The starting design was a helical minibinder of 84 residues, set with its second and fourth helices against a carboxymuconolactone decarboxylase family protein from Sphingomonadaceae. All structures and binding outcomes described here were computed, and none was measured in an experiment.

Target sequence: MSEEMRRATGRQTFEEILGLPAGDPATPLMVAAQDFVFAEVWNRPGLDRRSRRWITLASVAAAGSPTAIHAYALAGLASGDLTMPELREFTLQFAIFQGFPKAVEVERILDEIARAQEDQLL

Starting binder sequence: SDEEEDEEELRELLKELSPEGRRFVEFVMRKYPGMPKRFLVKFARKLLKFAKKADDDDEFFLFAMIYLYSFIPRYERLERKKKQ

Modelled complex:
């Protein structure tokens, strides 16, 4: 696969997984995310996208990134890969290993999503 | 015509949007190339309101992201009804 094809694949996969516009990476870390994480890792056959979504969500929740939690939870719901009841179960499982304070923040974000979806769909 | 007015308004809105805001509009245009310009104008107008209300780029991104996630399913429902 050429570098141009890898970059295009990475942008396409990012947009499929997150449902957000891919940006232009400005740093080596962001280039690696596009060209390796999205172009290759998310497309590897050994683990499906649904499983990769759960691993990713647990990782960004543990890191305490509200924007990333928002984005990956919303993307999971919008893609149909995840459901709100499943995200509530995830939050309980997450609390066991990461503690209740972090899990409460995840739950707060899920509550914001649920309220926003009800308001915007009206 | 209304279509010509919508096209001109969209051009002006795209000039006013930041590079990040423009990326959101261009993303919708790529994903739905047949979307009427009136819908794109509505989307771009909302992003411009977010840009004026947001305290920083992160807040703008959050507003735009949440709006995009509601906008796309609404448009897709309208497209399904046209095919029935």
């Amino acid at each position: 696969m050429s570098e141009e094809m890898r970059r295009a694949t990475g942008r396409q996969t990012f947009e499929e997984i997150l449902g957000l516009p891919a940006g232009d990476p400005a740093t080596p870390l962001m280039v690696a995310a596009q060209d390796f994480v999205f172009a290759e890792v998310w497309n590897r056959p050994g683990l499906d996208r649904r499983s990769r979504r759960w691993i990713t969500l647990a990782s960004v929740a543990a890191a305490g990134s509200p924007t990333a939690i928002h984005a990956y939870a919303l993307a999971g719901l919008a893609s149909g890969d995840l459901t709100m009841p499943e995200l509530r179960e995830f939050t309980l499982q997450f609390a066991i290993f990461q503690g209740f304070p972090k899990a409460v923040e995840v739950e707060r974000i899920l509550d914001e999503i649920a309220r926003a979806q009800e308001d915007q769909l009206l | 015509s209304d279509e010509e007015e919508d096209e001109e308004e969209l051009r002006e809105l795209l000039k006013e949007l930041s590079p990040e805001g423009r990326r959101f509009v261009e993303f919708v245009m790529r994903k739905y190339p047949g979307m009427p310009k009136r819908f794109l104008v509505k989307f771009a107008r909302k992003l411009l309101k977010f840009a004026k209300k947001a305290d920083d780029d992160d807040e703008f991104f959050l507003f735009a992201m949440i709006y995009l996630y509601s906008f796309i399913p609404r448009y897709e429902r309208l497209e399904r009804k046209k095919k029935q």

The binder's second helix laid Arg23, Phe24 and Phe27 along the target loop from Gly19 to Gly23, while its Arg30 paired with the target's Glu15. The fourth helix met Leu20 of the same loop, covered the helical surface from Thr67 to Ala78, and reached Gln120 in the target's C-terminal tail. Each trial altered the working design, meaning the best one found up to that point.

The first trial made Leu68→Lys in the binder's fourth helix, where the leucine rested against the target's Leu20. The mutation was predicted to be harmful, and the binder could no longer be placed with confidence. A charged amine was probably a poor neighbor for that nonpolar side chain.

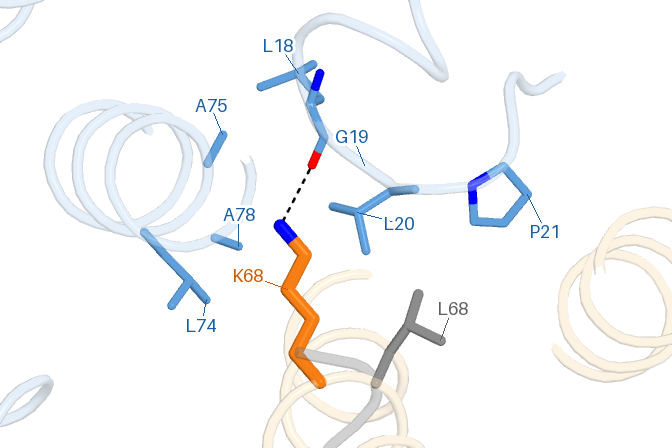
Leu68→Lys near the target's Leu20, Pro21 and Leu74, with the old side chain in gray, the new one in orange and target residues in blue. Only one of the repeated predictions is pictured each time, with dashes for its possible hydrogen bonds; only those that persist from model to model count as bonds in the text.

Ser70→Val replaced a small polar residue of the same helix that lay against the target's Gln120. It was predicted to be neutral and was not kept. The valine leaned on the target's Gln117 instead, apparently trading one contact for another of similar worth.

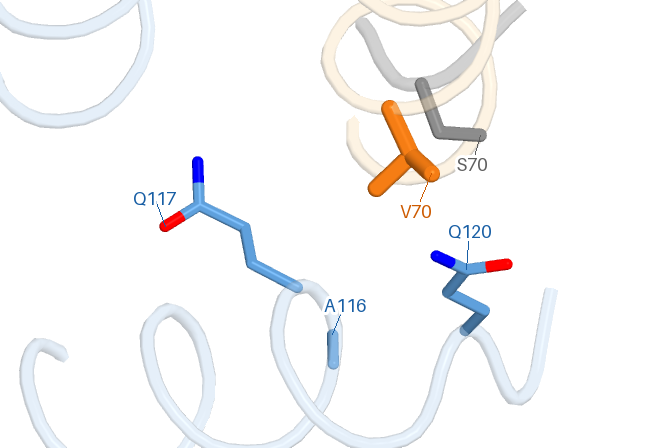
Ser70→Val beside the target's Ala116, Gln117 and Gln120.

Phe61→Gln removed a fourth-helix ring that spanned the target's Leu20 and Thr67. The variant was a poorer predicted binder, with no reliable placement on the target. A polar amide presumably could not supply the ring's broad hydrophobic surface.

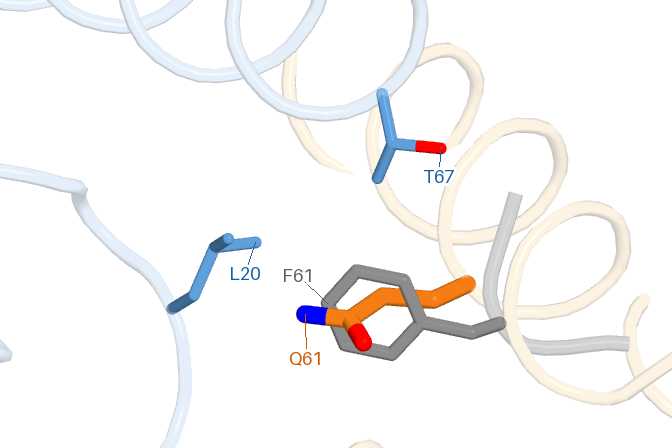
Phe61→Gln with the target's Leu20 and Thr67.

In the second helix, Phe27→Ile changed a residue that lay across the target's Glu15, Gly19, Leu20 and Pro21. The calculation strongly disfavored it and left the binding arrangement uncertain. Since isoleucine is also hydrophobic, shape was the likely issue: a flat ring can cover glycine and proline in a way that a short, branched chain cannot.

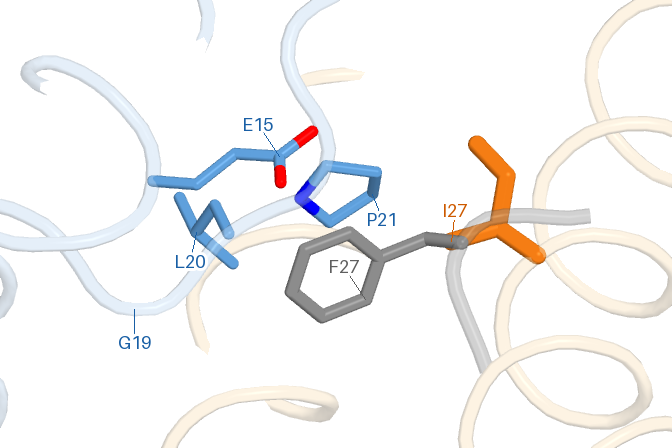
Phe27→Ile with the target's Glu15, Gly19, Leu20 and Pro21.

Arg77→Glu reversed a charge near the end of the fourth helix, where the arginine only grazed the target's Leu121. The mutation was predicted to be harmless but brought no advantage. The glutamate found no lasting partner on the target, although the binder's Tyr69 gained packing against the target's Leu18.

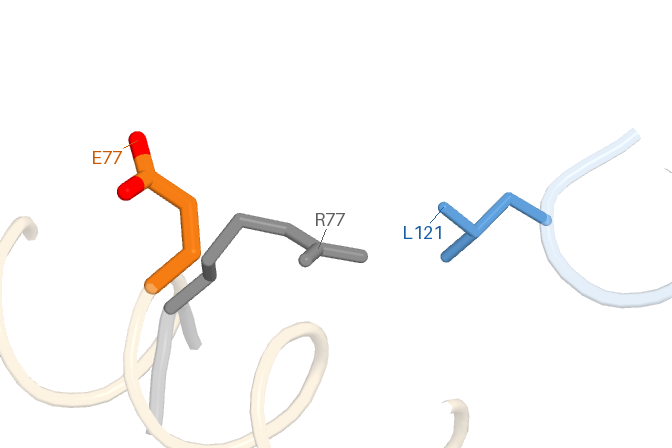
Arg77→Glu near the target's Leu121.

Arg77→Lys kept the positive charge at that same glancing contact. Predicted binding was essentially unchanged, so the starting sequence remained the working design. Lysine also made no persistent contact, suggesting that this position lay too far out for its charge to matter.

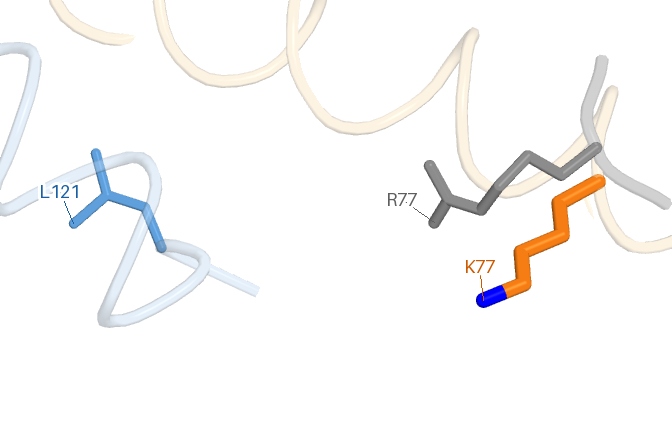
Arg77→Lys near the target's Leu121.

Tyr69→Glu replaced a fourth-helix residue that hydrogen-bonded to the target backbone at Leu18 and Ala71 and nestled among Leu20, Leu74, Ala75 and Ala78. The variant was predicted to bind more weakly, and no dependable complex emerged. Leucines and alanines would offer a carboxylate little in return for the water it had to shed.

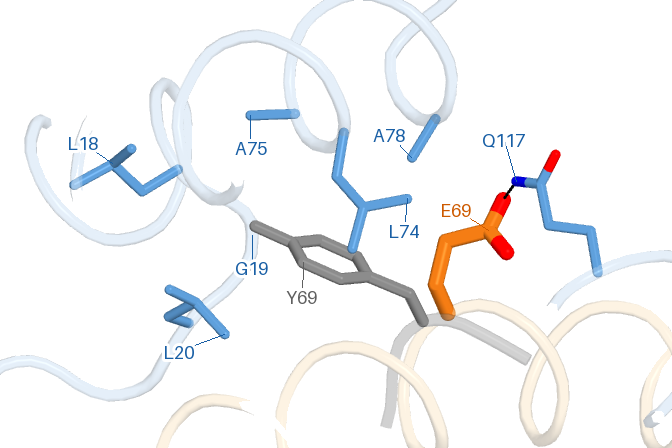
Tyr69→Glu among the target's Leu18, Leu20, Leu74 and Ala78.

Phe27→Arg put a long, charged side chain in place of the ring covering the target's Glu15 and Gly19 to Pro21. This was predicted to be highly deleterious, and the binder's position became uncertain. Any attraction to Glu15 seemingly failed to make up for the ring's fit against the loop.

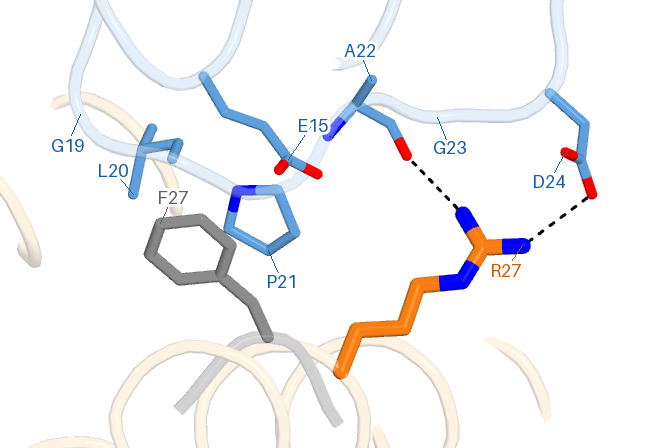
Phe27→Arg beside the target's Glu15 and the stretch from Gly19 to Asp24.

Arg74→Gln altered a fourth-helix residue that only brushed Gln120 and Leu122 of the target's tail. The variant was a better predicted binder and became the working design. The glutamine hydrogen-bonded to the target backbone at Asp119 and Leu121 and lay against Gln120 and Leu121. That leucine also gained a backbone hydrogen bond from the binder's Lys42 and packing from its Tyr67, while the binder's Tyr69 settled against the target's Leu18. An amide, shorter than arginine and able both to donate and to accept hydrogen bonds, probably suited the tail's exposed backbone.

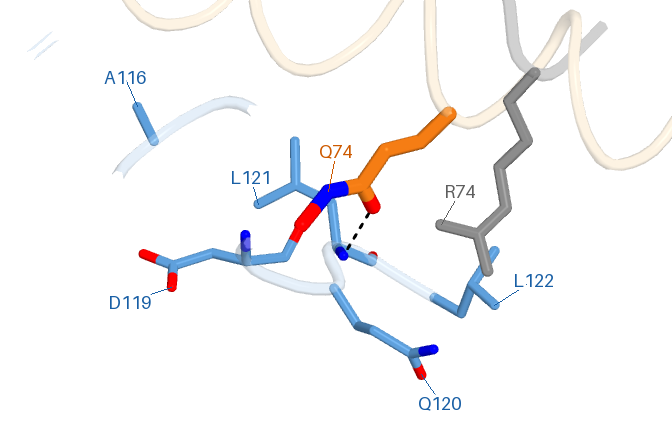
Arg74→Gln with the target's Ala116 and Asp119 to Leu122.

Leu62→Ile moved a branch point in the fourth helix. The leucine had initially touched the target's His70 but had no stable contact in the working design. The variant was predicted to bind much more tightly and was carried forward. Isoleucine sat against the target's Thr67 and His70, and the binder's Arg23, Phe24 and Ile66 gained contacts with the target's Pro21, Leu20 and Glu112, respectively. Meanwhile the binder's Phe61 lost its packing with Leu20, and its Tyr69 that with Leu18. Branching close to the backbone may have fitted the target helix better and subtly reseated the whole binder.

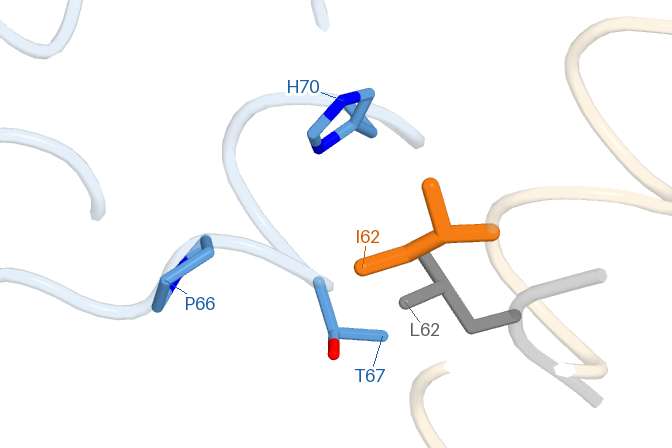
Leu62→Ile facing the target's Pro66, Thr67 and His70.

The next trial combined Phe61→Gln with Ile62→Tyr. Both old residues touched the target's Thr67, and the isoleucine also met His70. The pair was strongly disfavored by the calculation. Gln61 had no regular target contact, and Tyr62 only skimmed Thr67 and His70. The binder's Phe24, Met65 and Ile66 lost contacts, though its Leu68 and Tyr69 gained some. Packing around the target's Thr67 seemed to have loosened, but the two mutations' shares could not be separated.

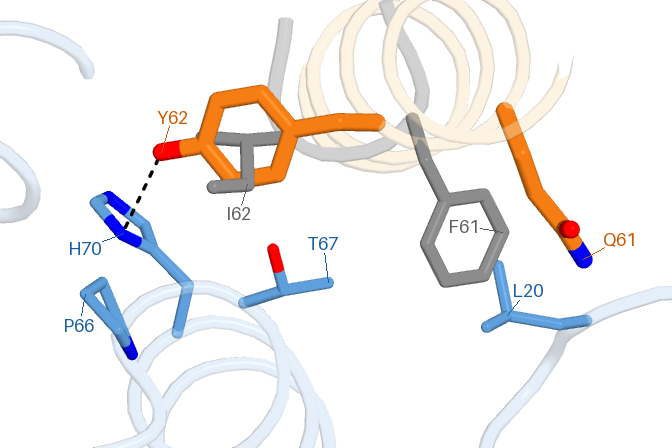
Phe61→Gln and Ile62→Tyr with the target's Leu20, Pro66, Thr67 and His70.

Arg30→Ala and Phe39→Gln were also made together. The arginine formed the salt bridge to the target's Glu15, and the phenylalanine, in the third helix, rested on the target's Leu122. The result was a far poorer predicted binder. Neither new residue engaged the target steadily, and the binder's Lys42, Tyr67 and Phe71 lost contacts with the tail. The broken ion pair, the loosened tail or both could have been responsible.

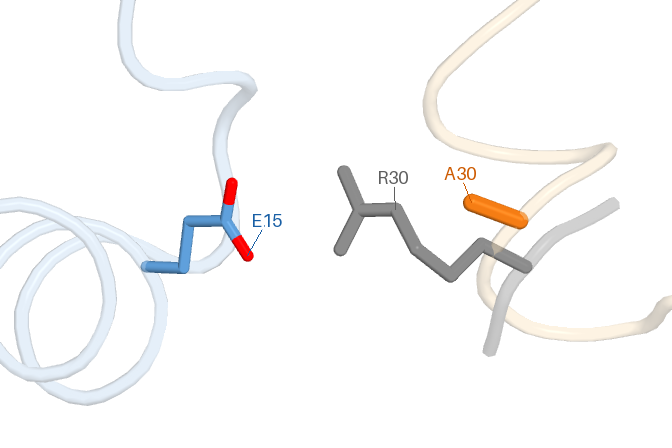
Arg30→Ala opposite the target's Glu15.

Met65→Leu changed a fourth-helix residue lodged among the target's Leu20, His70 and Ala71. It was predicted to be very harmful, leaving no trustworthy model of the complex. Methionine's flexible, unbranched chain may have threaded between loop and helix where a forked leucine could not.

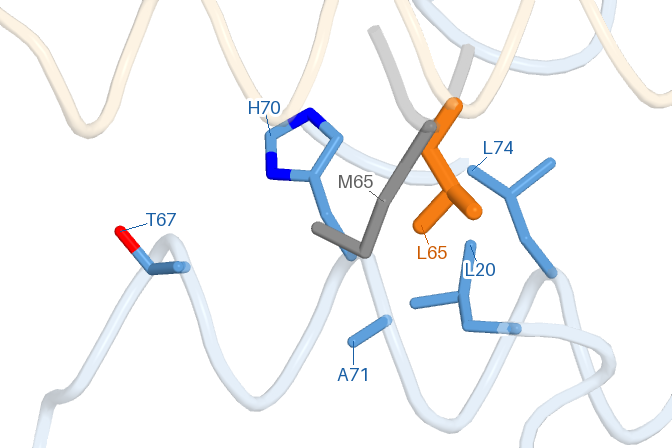
Met65→Leu among the target's Leu20, His70, Ala71 and Leu74.

Tyr69→Glu was then tried in the updated working design, where the tyrosine bonded to the backbone of the target's Leu18 and touched Gly19, Leu20, Leu74 and Ala78. The variant was predicted to bind far more weakly and again could not be placed reliably. The gains elsewhere had apparently not made this nonpolar patch hospitable to a charge.

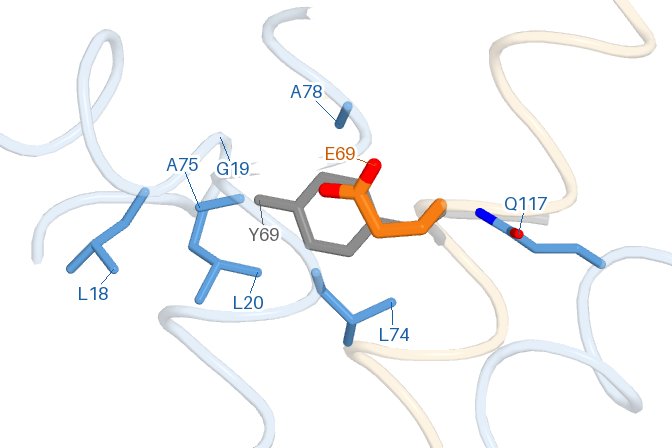
Tyr69→Glu with the target's Leu18, Gly19, Leu20, Leu74 and Ala78.

Ile62→Gln introduced a polar side chain where isoleucine met the target's Thr67 and His70. The calculation disfavored it heavily. Glutamine scarcely reached Thr67, and the binder's Phe61, Ile66 and Tyr69 parted from the target's Thr67, Glu112 and Ala78, respectively. Earlier contacts with the target's Leu20 and Ala71 returned, suggesting that the binder had slipped back toward its original seating without the compact, branched isoleucine.

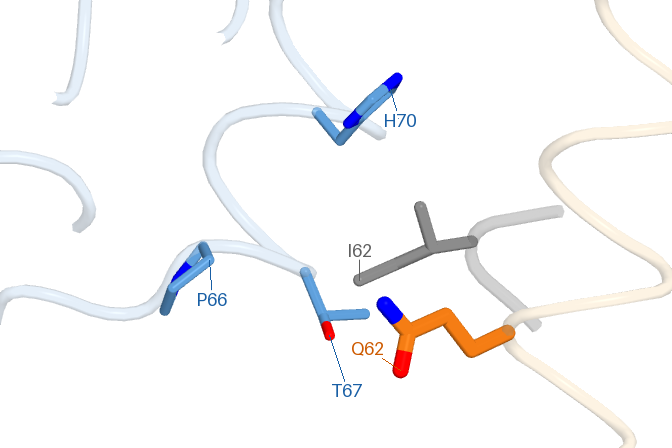
Ile62→Gln facing the target's Pro66, Thr67 and His70.

In the third helix, Lys42→Ile replaced a residue that hydrogen-bonded to the backbone of the target's Leu121. The mutation was predicted to be neutral and was not adopted. Isoleucine made no lasting target contact, so the bond appeared dispensable, perhaps because the binder's Gln74 held the same stretch of backbone.

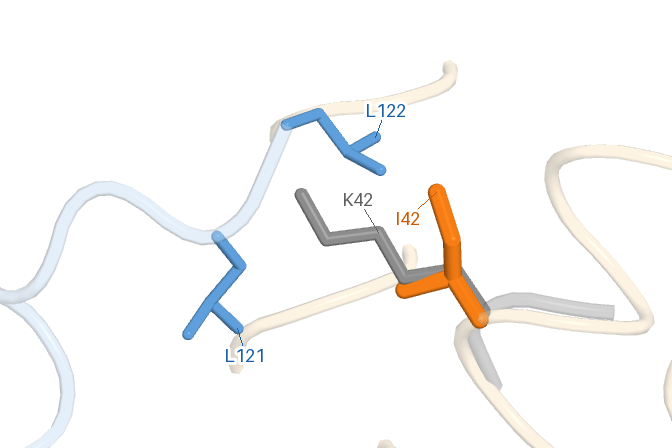
Lys42→Ile near the target's Leu121 and Leu122.

Ser70→Gly removed the side chain of a serine that now hydrogen-bonded to the backbone of the target's Ala116. This was predicted to be deleterious. Glycine made only faint contact with the target's Gln120, while the binder's Tyr67 lost the target's Leu121 and its Gln74 lost the bond to Asp119. An unfilled space, or glycine's tendency to loosen helices, may have unsettled the grip on the tail.

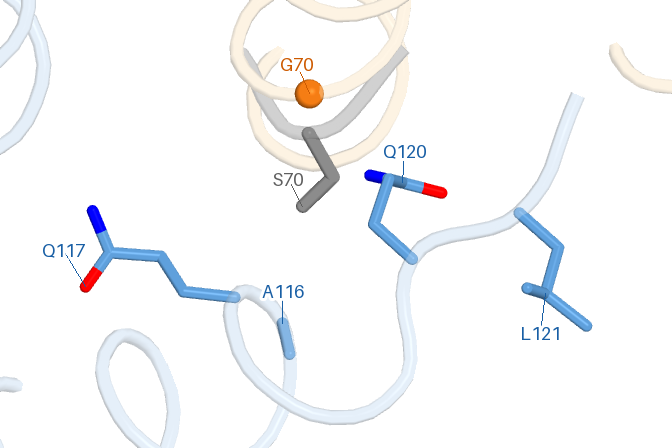
Ser70→Gly with the target's Ala116, Gln117, Gln120 and Leu121.

Phe27→Leu was paired with Lys42→Asn, changing both the ring on the target's Gly19 to Pro21 and the lysine bonded to its Leu121. The variant was a much poorer predicted binder, with no well-defined position on the target. Earlier single mutations pointed to loss of the ring as the likelier cause, although this trial did not isolate it.

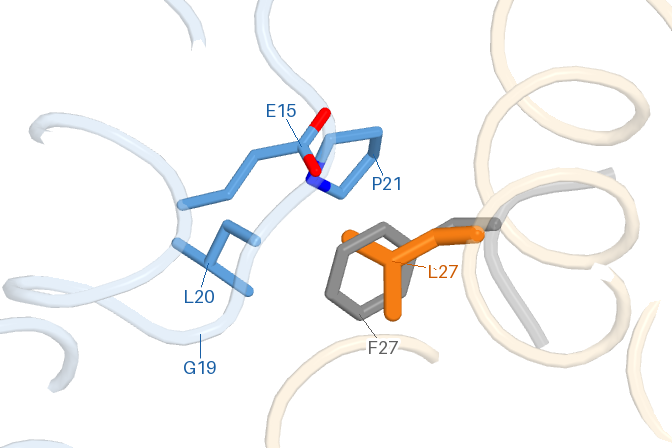
Phe27→Leu with the target's Glu15, Gly19, Leu20 and Pro21.

Tyr69→Phe and Ser70→Val together removed two hydroxyl groups. The tyrosine had bonded to the target backbone at Leu18 while touching Gly19, Leu20, Leu74 and Ala78, and the serine had bonded to it at Ala116. The pair was predicted to be beneficial and was kept. Phe69 left the loop and lay among the target's Leu74, Leu77, Ala78, Ile113 and Gln117, while Val70 met Ala116 and Leu121. The binder's Lys42 and Phe71 added packing against the tail. Freed of its hydrogen bond, the ring may have found a better hydrophobic seat between the target helices. Valine alone had been neutral, but in an earlier design, so neither mutation could take sole credit.

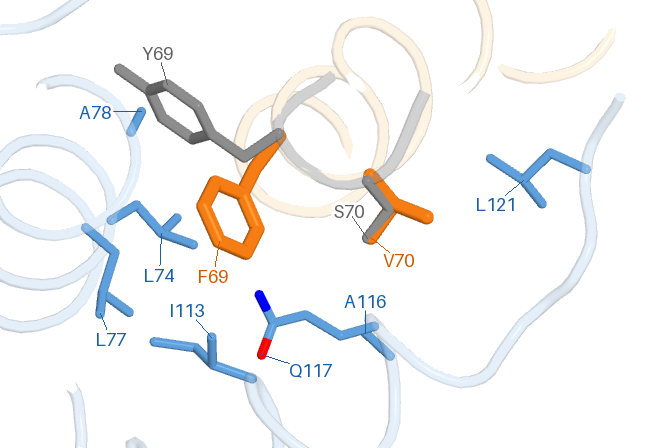
Tyr69→Phe and Ser70→Val with the target's Leu74, Leu77, Ile113, Ala116 and Leu121.

This variant was the best overall. It carried Leu62→Ile, Tyr69→Phe, Ser70→Val and Arg74→Gln, had a confidently modelled interface, and was a far better predicted binder than the starting design.

Final binder sequence: SDEEEDEEELRELLKELSPEGRRFVEFVMRKYPGMPKRFLVKFARKLLKFAKKADDDDEFFIFAMIYLFVFIPQYERLERKKKQ

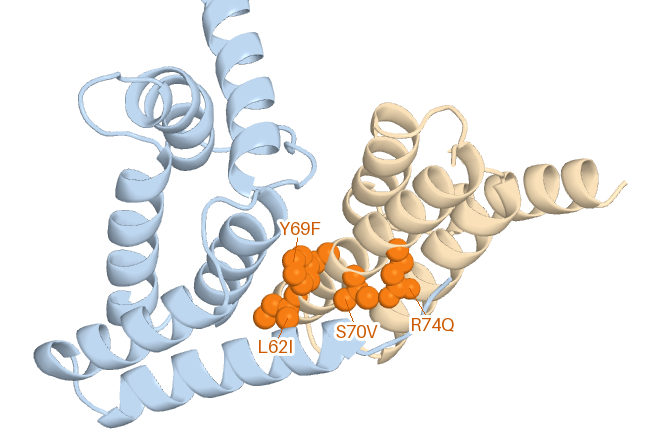
The whole final complex, with the target in pale blue, the binder in pale orange and the side chains that differ from the start as orange spheres.

The predictions favored a binder that held the target's loop, helical face and tail together. On the loop they favored an aromatic ring at binder position 27 over aliphatic or charged replacements. Along the fourth helix they favored Phe61, a compact β-branched isoleucine at 62, unbranched methionine at 65 and an aromatic ring at 69, best as phenylalanine alongside valine at 70. For the tail they favored glutamine at binder position 74 to bond with the backbone, with nonpolar groups around the target's Leu121 and Leu122. The binder's Arg30 and Phe39, tested only as a pair, were best retained, whereas positions 42 and 77 tolerated change.

The calculation disfavored lysine at binder position 68, glutamate at 69, glutamine at 61 or 62, and glycine at 70. Nor was hydrophobicity alone sufficient: at positions 27, 62 and 65, exchanging one nonpolar shape for another made a large difference to predicted binding.